# Side-chain recognition between a minibinder and PhnB

The target was the putative glyoxalase superfamily protein PhnB from the Terrabacteria group, possibly a single domain of it.

Target sequence: MIKVGSMQLWVHDQDEALRFYTEKVGFEVRHDVTLGDMGDFRWLTVGTPGENFELVLMAIPGEPVMDPQTADEVRKLMAKGFAGTLFLSTDDCRASFKELSGRGVEFNEEPHDTPYGVDAGFRDPSGNSVRLTQPNF

Starting minibinder: GDVEVDENGNVRVTRAPIPRFGDDDDDEADERAAAEIAAYLSWYPPEPNVTRRGSVELDDDGRKVVVIVTRRRR

Structure prediction before any mutation:
Amino acid sequence: MIKVGSMQLWVHDQDEALRFYTEKVGFEVRHDVTLGDMGDFRWLTVGTPGENFELVLMAIPGEPVMDPQTADEVRKLMAKGFAGTLFLSTDDCRASFKELSGRGVEFNEEPHDTPYGVDAGFRDPSGNSVRLTQPNF
Amino acid sequence: GDVEVDENGNVRVTRAPIPRFGDDDDDEADERAAAEIAAYLSWYPPEPNVTRRGSVELDDDGRKVVVIVTRRRR
């Protein structure tokens, strides 16, 4: 059986992203491993309590993984709003909105009714979109 | 983390600590992370003469470390 173990979001600053996702959104650190002899490459992951899935908060890489011109193109695309999207579900979107807003998350879309549930959205510090949905199915 | 290189420079072993978070200890998750790190470092753009393998070992103090073995064929 195929299962999703992890996926990544590119982030500009791994420490900033870590604080955002743990302190404001309520995720937990799963792994934080740094390979000093590989340009301080840092494998940094977070996850929601009680689940095995890990979100990799990946710095836009340098050589040998990505050449500087390609890395610059990625940064430019992210600045134009083409960063990643993370979809989260919640049992109560309006309660989650109140809690996260109280911790300093600035929602660009407050909870609203849709045919498939209640939906809200915000951006992380790197411009990734995060959707927060209370499904009705 | 420690780095070891074999006599011919063809094999490089990198060791990096795995920080422990909370009370949970999950050997399968740690082994998966080691493998994912090695895979990630090998993918884009691929280096056909280089392979990497990731695993978890214990250091002399009994702490978990990620071990990445990089092999270069010349």
């Amino acid at each position: 059986m195929i299962k999703v173990g992890s996926m990544q979001l590119w982030v500009h600053d791994q420490d900033e992203a870590l604080r955002f996702y743990t302190e404001k959104v309520g995720f937990e650190v799963r792994h934080d491993v740094t390979l000093g002899d590989m340009g301080d490459f840092r494998w940094l992951t977070v996850g929601t309590p009680g689940e095995n899935f890990e979100l990799v908060l990946m710095a836009i890489p340098g050589e040998p993984v990505m050449d500087p011109q390609t890395a610059d193109e990625v940064r430019k695309l992210m600045a134009k709003g083409f960063a990643g999207t993370l979809f989260l579900s919640t049992d109560d979107c309006r309660a989650s909105f109140k809690e996260l807003s109280g911790r300093g998350v600035e929602f660009n879309e407050e909870p609203h009714d849709t045919p498939y549930g209640v939906d809200a959205g915000f951006r992380d510090p790197s411009g990734n979109s995060v959707r927060l949905t209370q499904p009705n199915f | 983390g420690d780095v070891e290189v074999d006599e011919n420079g063809n094999v490089r072993v990198t060791r990096a600590p795995i920080p422990r978070f909370g009370d949970d200890d999950d050997d399968e998750a740690d082994e998966r992370a080691a493998a994912e790190i090695a895979a990630y470092l090998s993918w884009y753009p691929p280096e056909p003469n280089v392979t990497r393998r990731g695993s978890v070992e214990l250091d002399d103090d009994g702490r978990k470390v990620v071990v990445i073995v990089t092999r270069r064929r010349r």

All structures and binding effects here were computed rather than measured, and may be mistaken.

## The helix facing target W43

The first mutant, V3R/I37T, altered binder V3, a loop residue resting against target D37, and binder I37, a helix residue packed against target V33 and W43. It scored far below the starting design, which served as the reference. No reliable binding mode emerged. A small, polar threonine would plausibly cover this hydrophobic surface poorly, although V3R may have shared the blame.

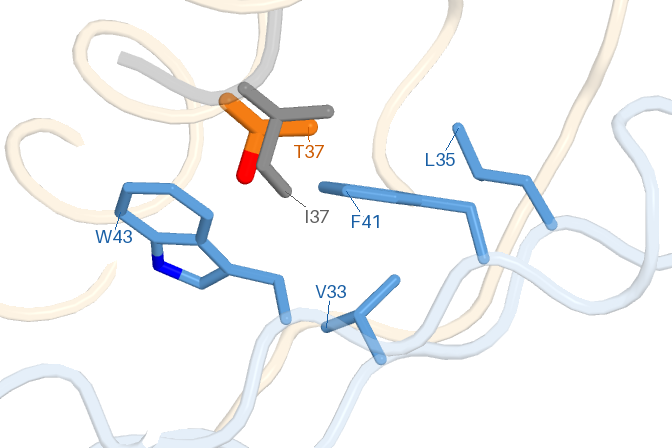
I37T overlaid on the reference pose near target V33, L35, F41 and W43, with the old side chain gray, the new one orange and target residues blue. Each close-up shows one of several predicted models, with close polar atoms joined by dashes; only those that persist from model to model count as bonds in the text.

I37L changed the same contact with target V33 and W43 on its own. This mutant was expected to be a much weaker binder. Leucine kept target W43 and reached F41, but let go of V33. Because leucine and isoleucine are equally large and similarly hydrophobic, shape probably mattered, with isoleucine's branch near the backbone fitting better.

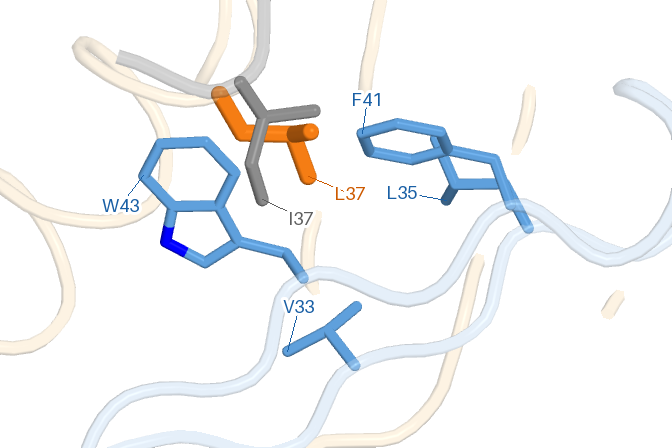
I37L beside target V33, L35, F41 and W43.

A16M/Y40N replaced a binder strand alanine that grazed target V33, T34 and L35, and a helix tyrosine that lay against target F41, W43, M58 and V65. The modelled interface deteriorated sharply, and the binder could not be placed with confidence. Removing a broad ring from an aromatic, hydrophobic patch was a likely cause, though the methionine's effect could not be separated.

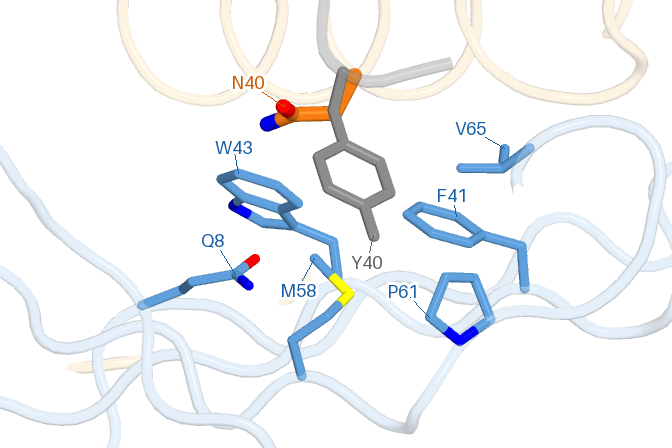
Y40N overlaid on the reference pose near target F41, W43, M58 and V65.

## Along the target strand from V29 to L35

In F21L/A29E, the binder's loop phenylalanine had spanned target V29, R30, H31 and D32, while its helix alanine had only brushed target H31 and E54. The pair was expected to reduce affinity. Leucine retained just target V29, and the glutamate sat near the like-charged target E54. Lost coverage and repulsion could each have outweighed a new contact between binder A16 and target L35.

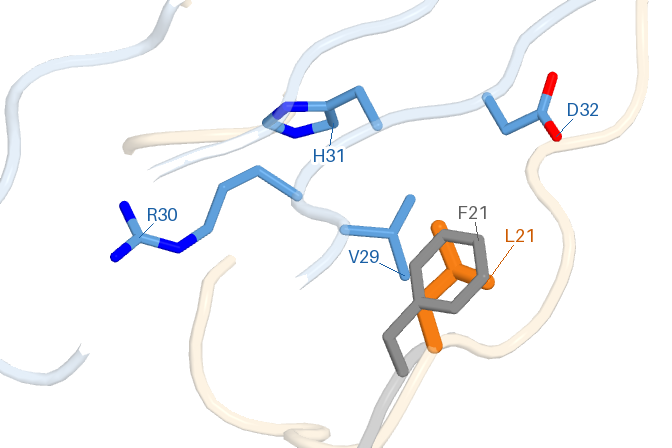
F21L beside target V29, R30, H31 and D32.

V66S acted on the binder's third strand, where valine packed against target V33. The mutant scored far below the reference and had no dependable pose. Serine presumably gave too little nonpolar cover to that valine, and its lower strand preference may also have loosened the binder's sheet.

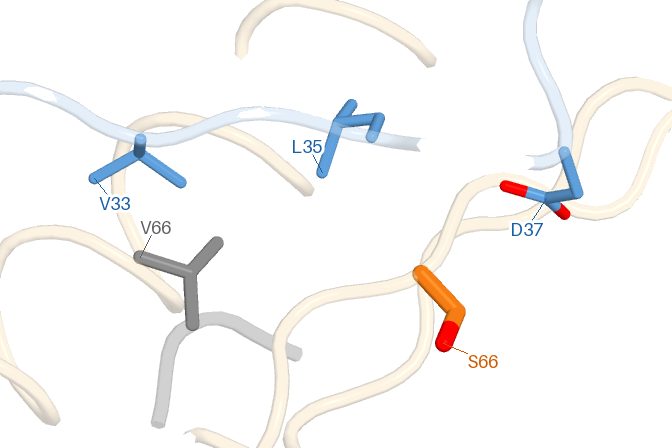
V66S overlaid on the reference pose near target V33, L35 and D37.

R32E reversed the charge of a binder helix residue that made only glancing contact with target N52 and E54. A large loss of affinity was predicted, and the docking became uncertain. Such faint contacts did not explain the result. Repulsion from target E54, or within the already acidic binder, was one possibility.

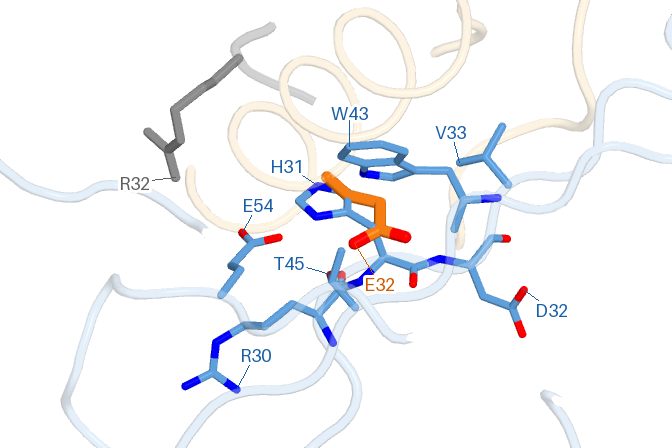
R32E overlaid on the reference pose near target R30, H31, W43 and E54.

A16E/F21N again changed the binder alanine skirting target V33 to L35 and the phenylalanine covering target V29 to D32. It was expected to be a weaker binder. The glutamate packed against target T34 and L35, but the asparagine found no lasting partner. Binder P19 also left target D32, and binder I37 left target V33, suggesting that the ring had helped seat its surroundings.

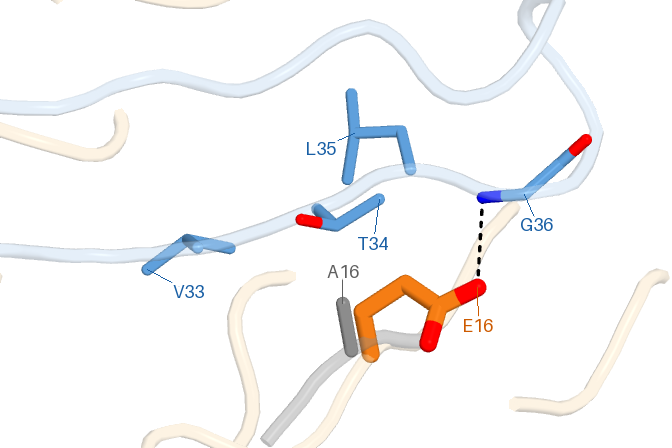
A16E beside target V33, T34, L35 and G36.

## Binder position 36 and the neighbouring helix face

E36Q/Y40F modified two binder helix residues. E36 had hydrogen-bonded to target S6 and leaned on W43, and Y40 had touched target F41, W43, M58 and V65. The mutant scored level with the reference and was not adopted. Glutamine preserved both contacts, while phenylalanine gave up only target V65. Neither the negative charge nor the tyrosine hydroxyl appeared essential.

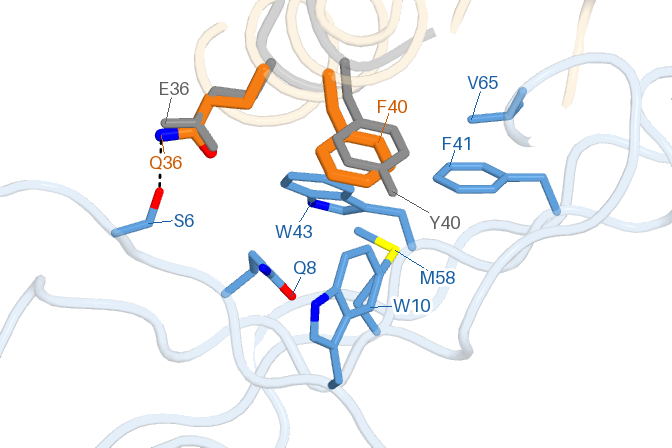
Y40F and E36Q beside target S6, F41, W43, M58 and V65.

E36R/R52Q exchanged that same partner of target S6 and W43, along with a binder strand arginine at the fringe of target M38. The modelled interface deteriorated. The new arginine merely skimmed target G5 and W43, and the glutamine held no persistent contact. A long cationic side chain may have fitted poorly beside the tryptophan, but either mutation could have contributed.

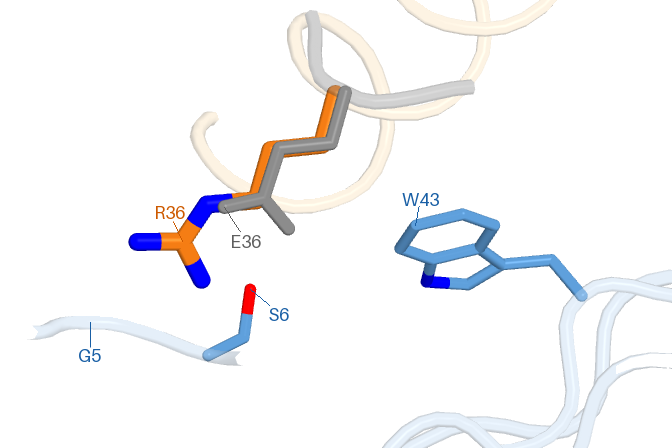
E36R beside target G5, S6 and W43.

E36Y/I68K put a ring in place of the binder glutamate next to target S6 and W43, and a charge in place of a strand isoleucine that scarcely reached target L35. The combination was expected to reduce affinity greatly, and gave no trustworthy arrangement of the complex. Tyrosine might have crowded the site, or lysine might have disturbed the binder's own packing.

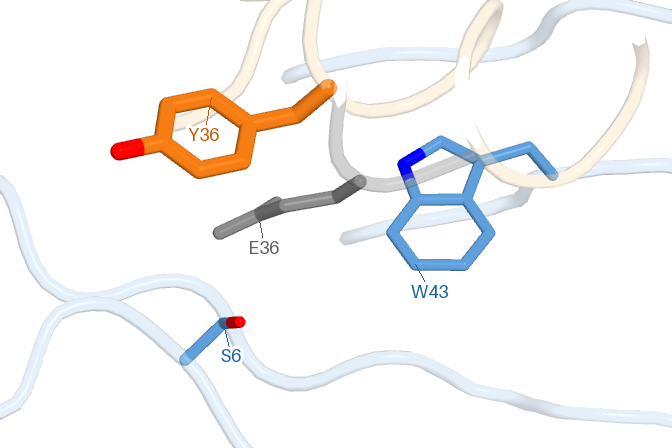
E36Y overlaid on the reference pose near target S6 and W43.

F21M/A29R revisited the binder ring lying along target V29 to D32 and the alanine just within reach of target H31 and E54. It scored below the reference. Methionine kept its neighbours except target H31. The arginine packed against target R30, H31 and E54, hydrogen-bonded to N52 and formed a salt bridge with E54, while binder R32 gained a hydrogen bond to the target N52 backbone. These additions were perhaps offset by repulsion from target R30 or by the missing ring.

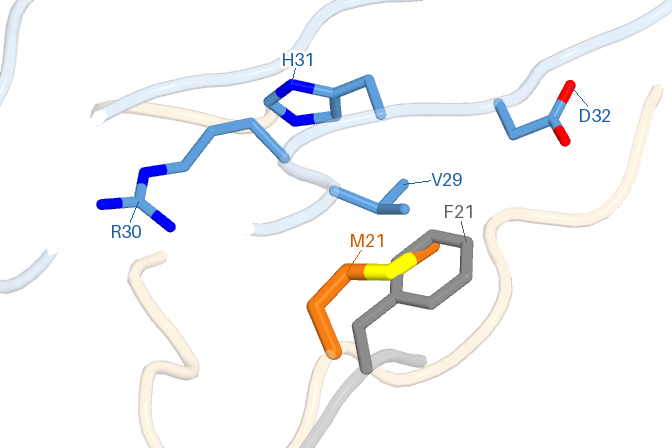
F21M beside target V29, R30, H31 and D32.

G1S/E36N changed the binder's terminal glycine, which had no stable target contact, and the glutamate that engaged target S6 and W43. This mutant was expected to be a stronger binder and became the reference. Serine hydrogen-bonded to the backbone of target G36, and asparagine stayed against target W43 without the bond to S6. The new terminal bond or the compact, neutral amide could have helped, but neither was tested alone.

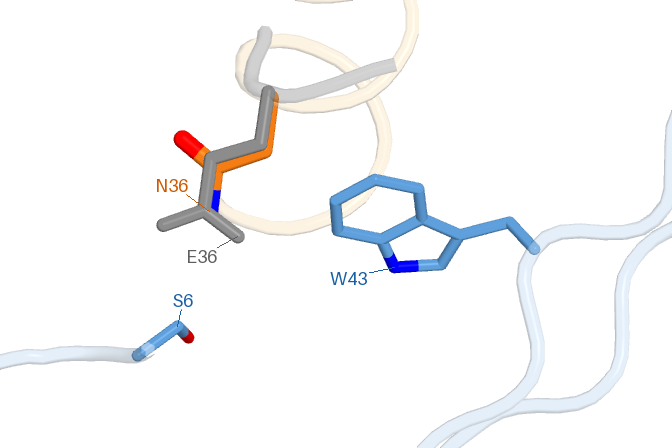
E36N beside target S6 and W43.

## The binder's loops and the contacts near target D37 and H31

T14R/F21Y was made on the G1S/E36N reference. There, binder strand residue T14 packed against target L35 and D37 and hydrogen-bonded to D37, while binder F21 touched target V29, H31 and D32. Predicted affinity fell. The arginine formed a salt bridge with target D37 and reached M38, but left L35, and binder R12 stopped packing against D37. Tyrosine lost target H31. The salt bridge may have been a poor trade for threonine's close fit, although the two mutations were confounded.

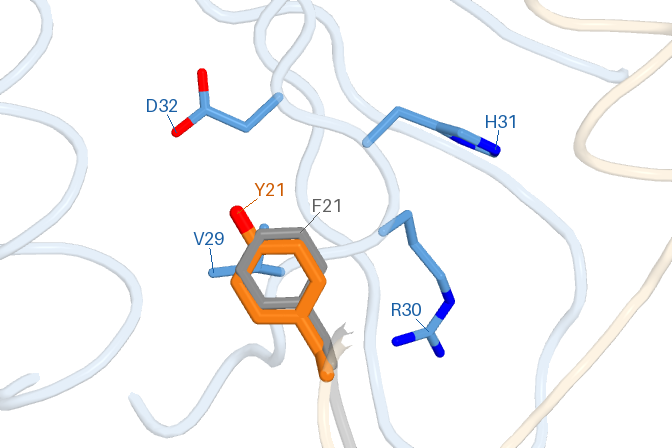
F21Y beside target V29, R30, H31 and D32.

P45W replaced a binder loop proline whose sole partner was target V65. The modelled interface improved, and the mutation was carried into the reference. Tryptophan kept target V65 and added M38 and P64. Its broad indole probably buried more of these nonpolar loop residues, enough to compensate as binder R12 lost its salt bridge and packing with target D37.

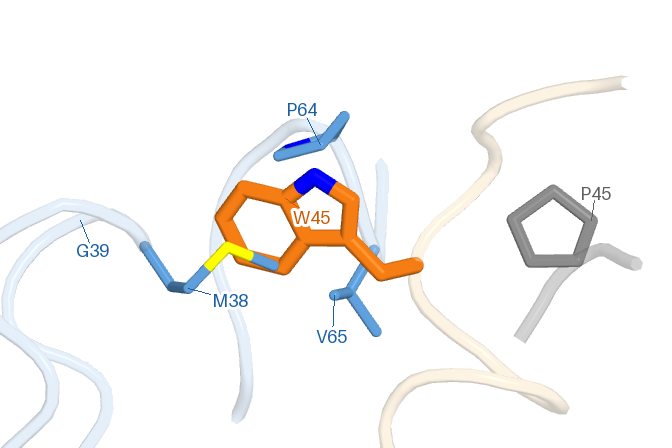
P45W beside target M38, G39, P64 and V65, with the previous binder overlaid on the new pose.

A33L enlarged a binder helix residue that sat against target H31. The mutant scored far below the reference. Leucine touched both target H31 and W43, but the hydrogen bond from binder D30 to target H31 disappeared. The extra bulk likely disrupted a close approach that alanine had allowed.

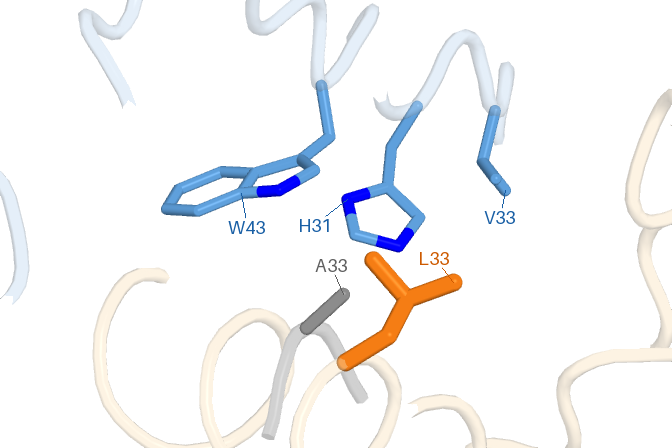
A33L beside target H31, V33 and W43.

F21Y alone added a hydroxyl to the binder ring contacting target V29, H31 and D32. It was expected to leave affinity about unchanged and was not kept. Tyrosine retained only target V29, while binder R12 regained its salt bridge with target D37, so the changes may have balanced. This pointed to T14R as the likelier liability in T14R/F21Y, although the reference had since changed.

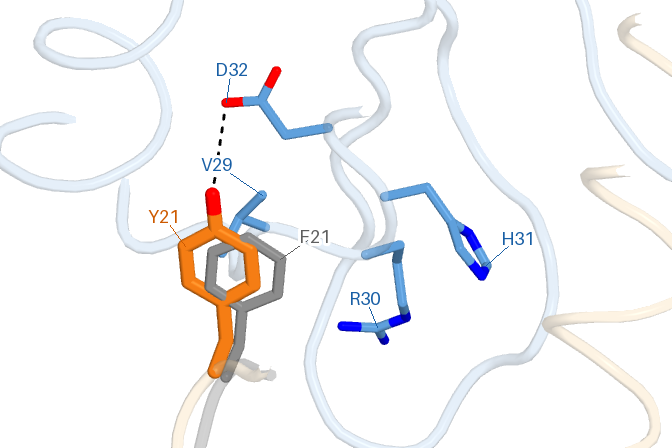
The single mutation F21Y beside target V29, R30, H31 and D32.

## What PhnB asked of a binder

The best design, G1S/E36N/P45W, scored far above the starting minibinder and had a confidently modelled interface.

Final minibinder: SDVEVDENGNVRVTRAPIPRFGDDDDDEADERAAANIAAYLSWYWPEPNVTRRGSVELDDDGRKVVVIVTRRRR

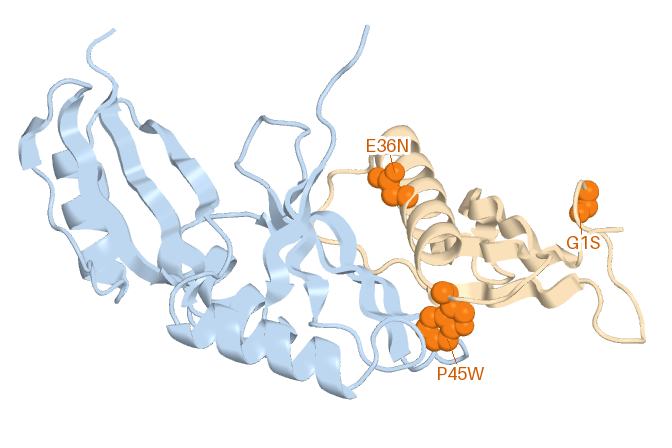
The final complex, with the target pale blue, the binder pale orange and side chains that differ from the start as orange spheres.

The predictions favored shape-matched hydrophobic cover of target V33, F41, W43 and M58. On the binder, this meant isoleucine at 37, valine at 66, an aromatic ring at 40 and the untested L41. Tryptophan at binder 45 extended that cover across target M38, P64 and V65.

Along the target's V29 to D32 stretch, the models preferred an aromatic residue at binder 21 and a small alanine at 33, with binder D30 hydrogen-bonding to target H31. They also favored keeping binder T14 against target D37, and asparagine at binder 36 together with serine at 1.

The clearest changes to avoid were leucine at binder 33 or 37, serine at 66 and glutamate at 32. Large residues at binder 36 and charges at 29 were also disfavored, though only in double mutants. New salt bridges did not ensure better predicted binding, and seemed less useful than preserving close packing and covering more nonpolar surface where there was room.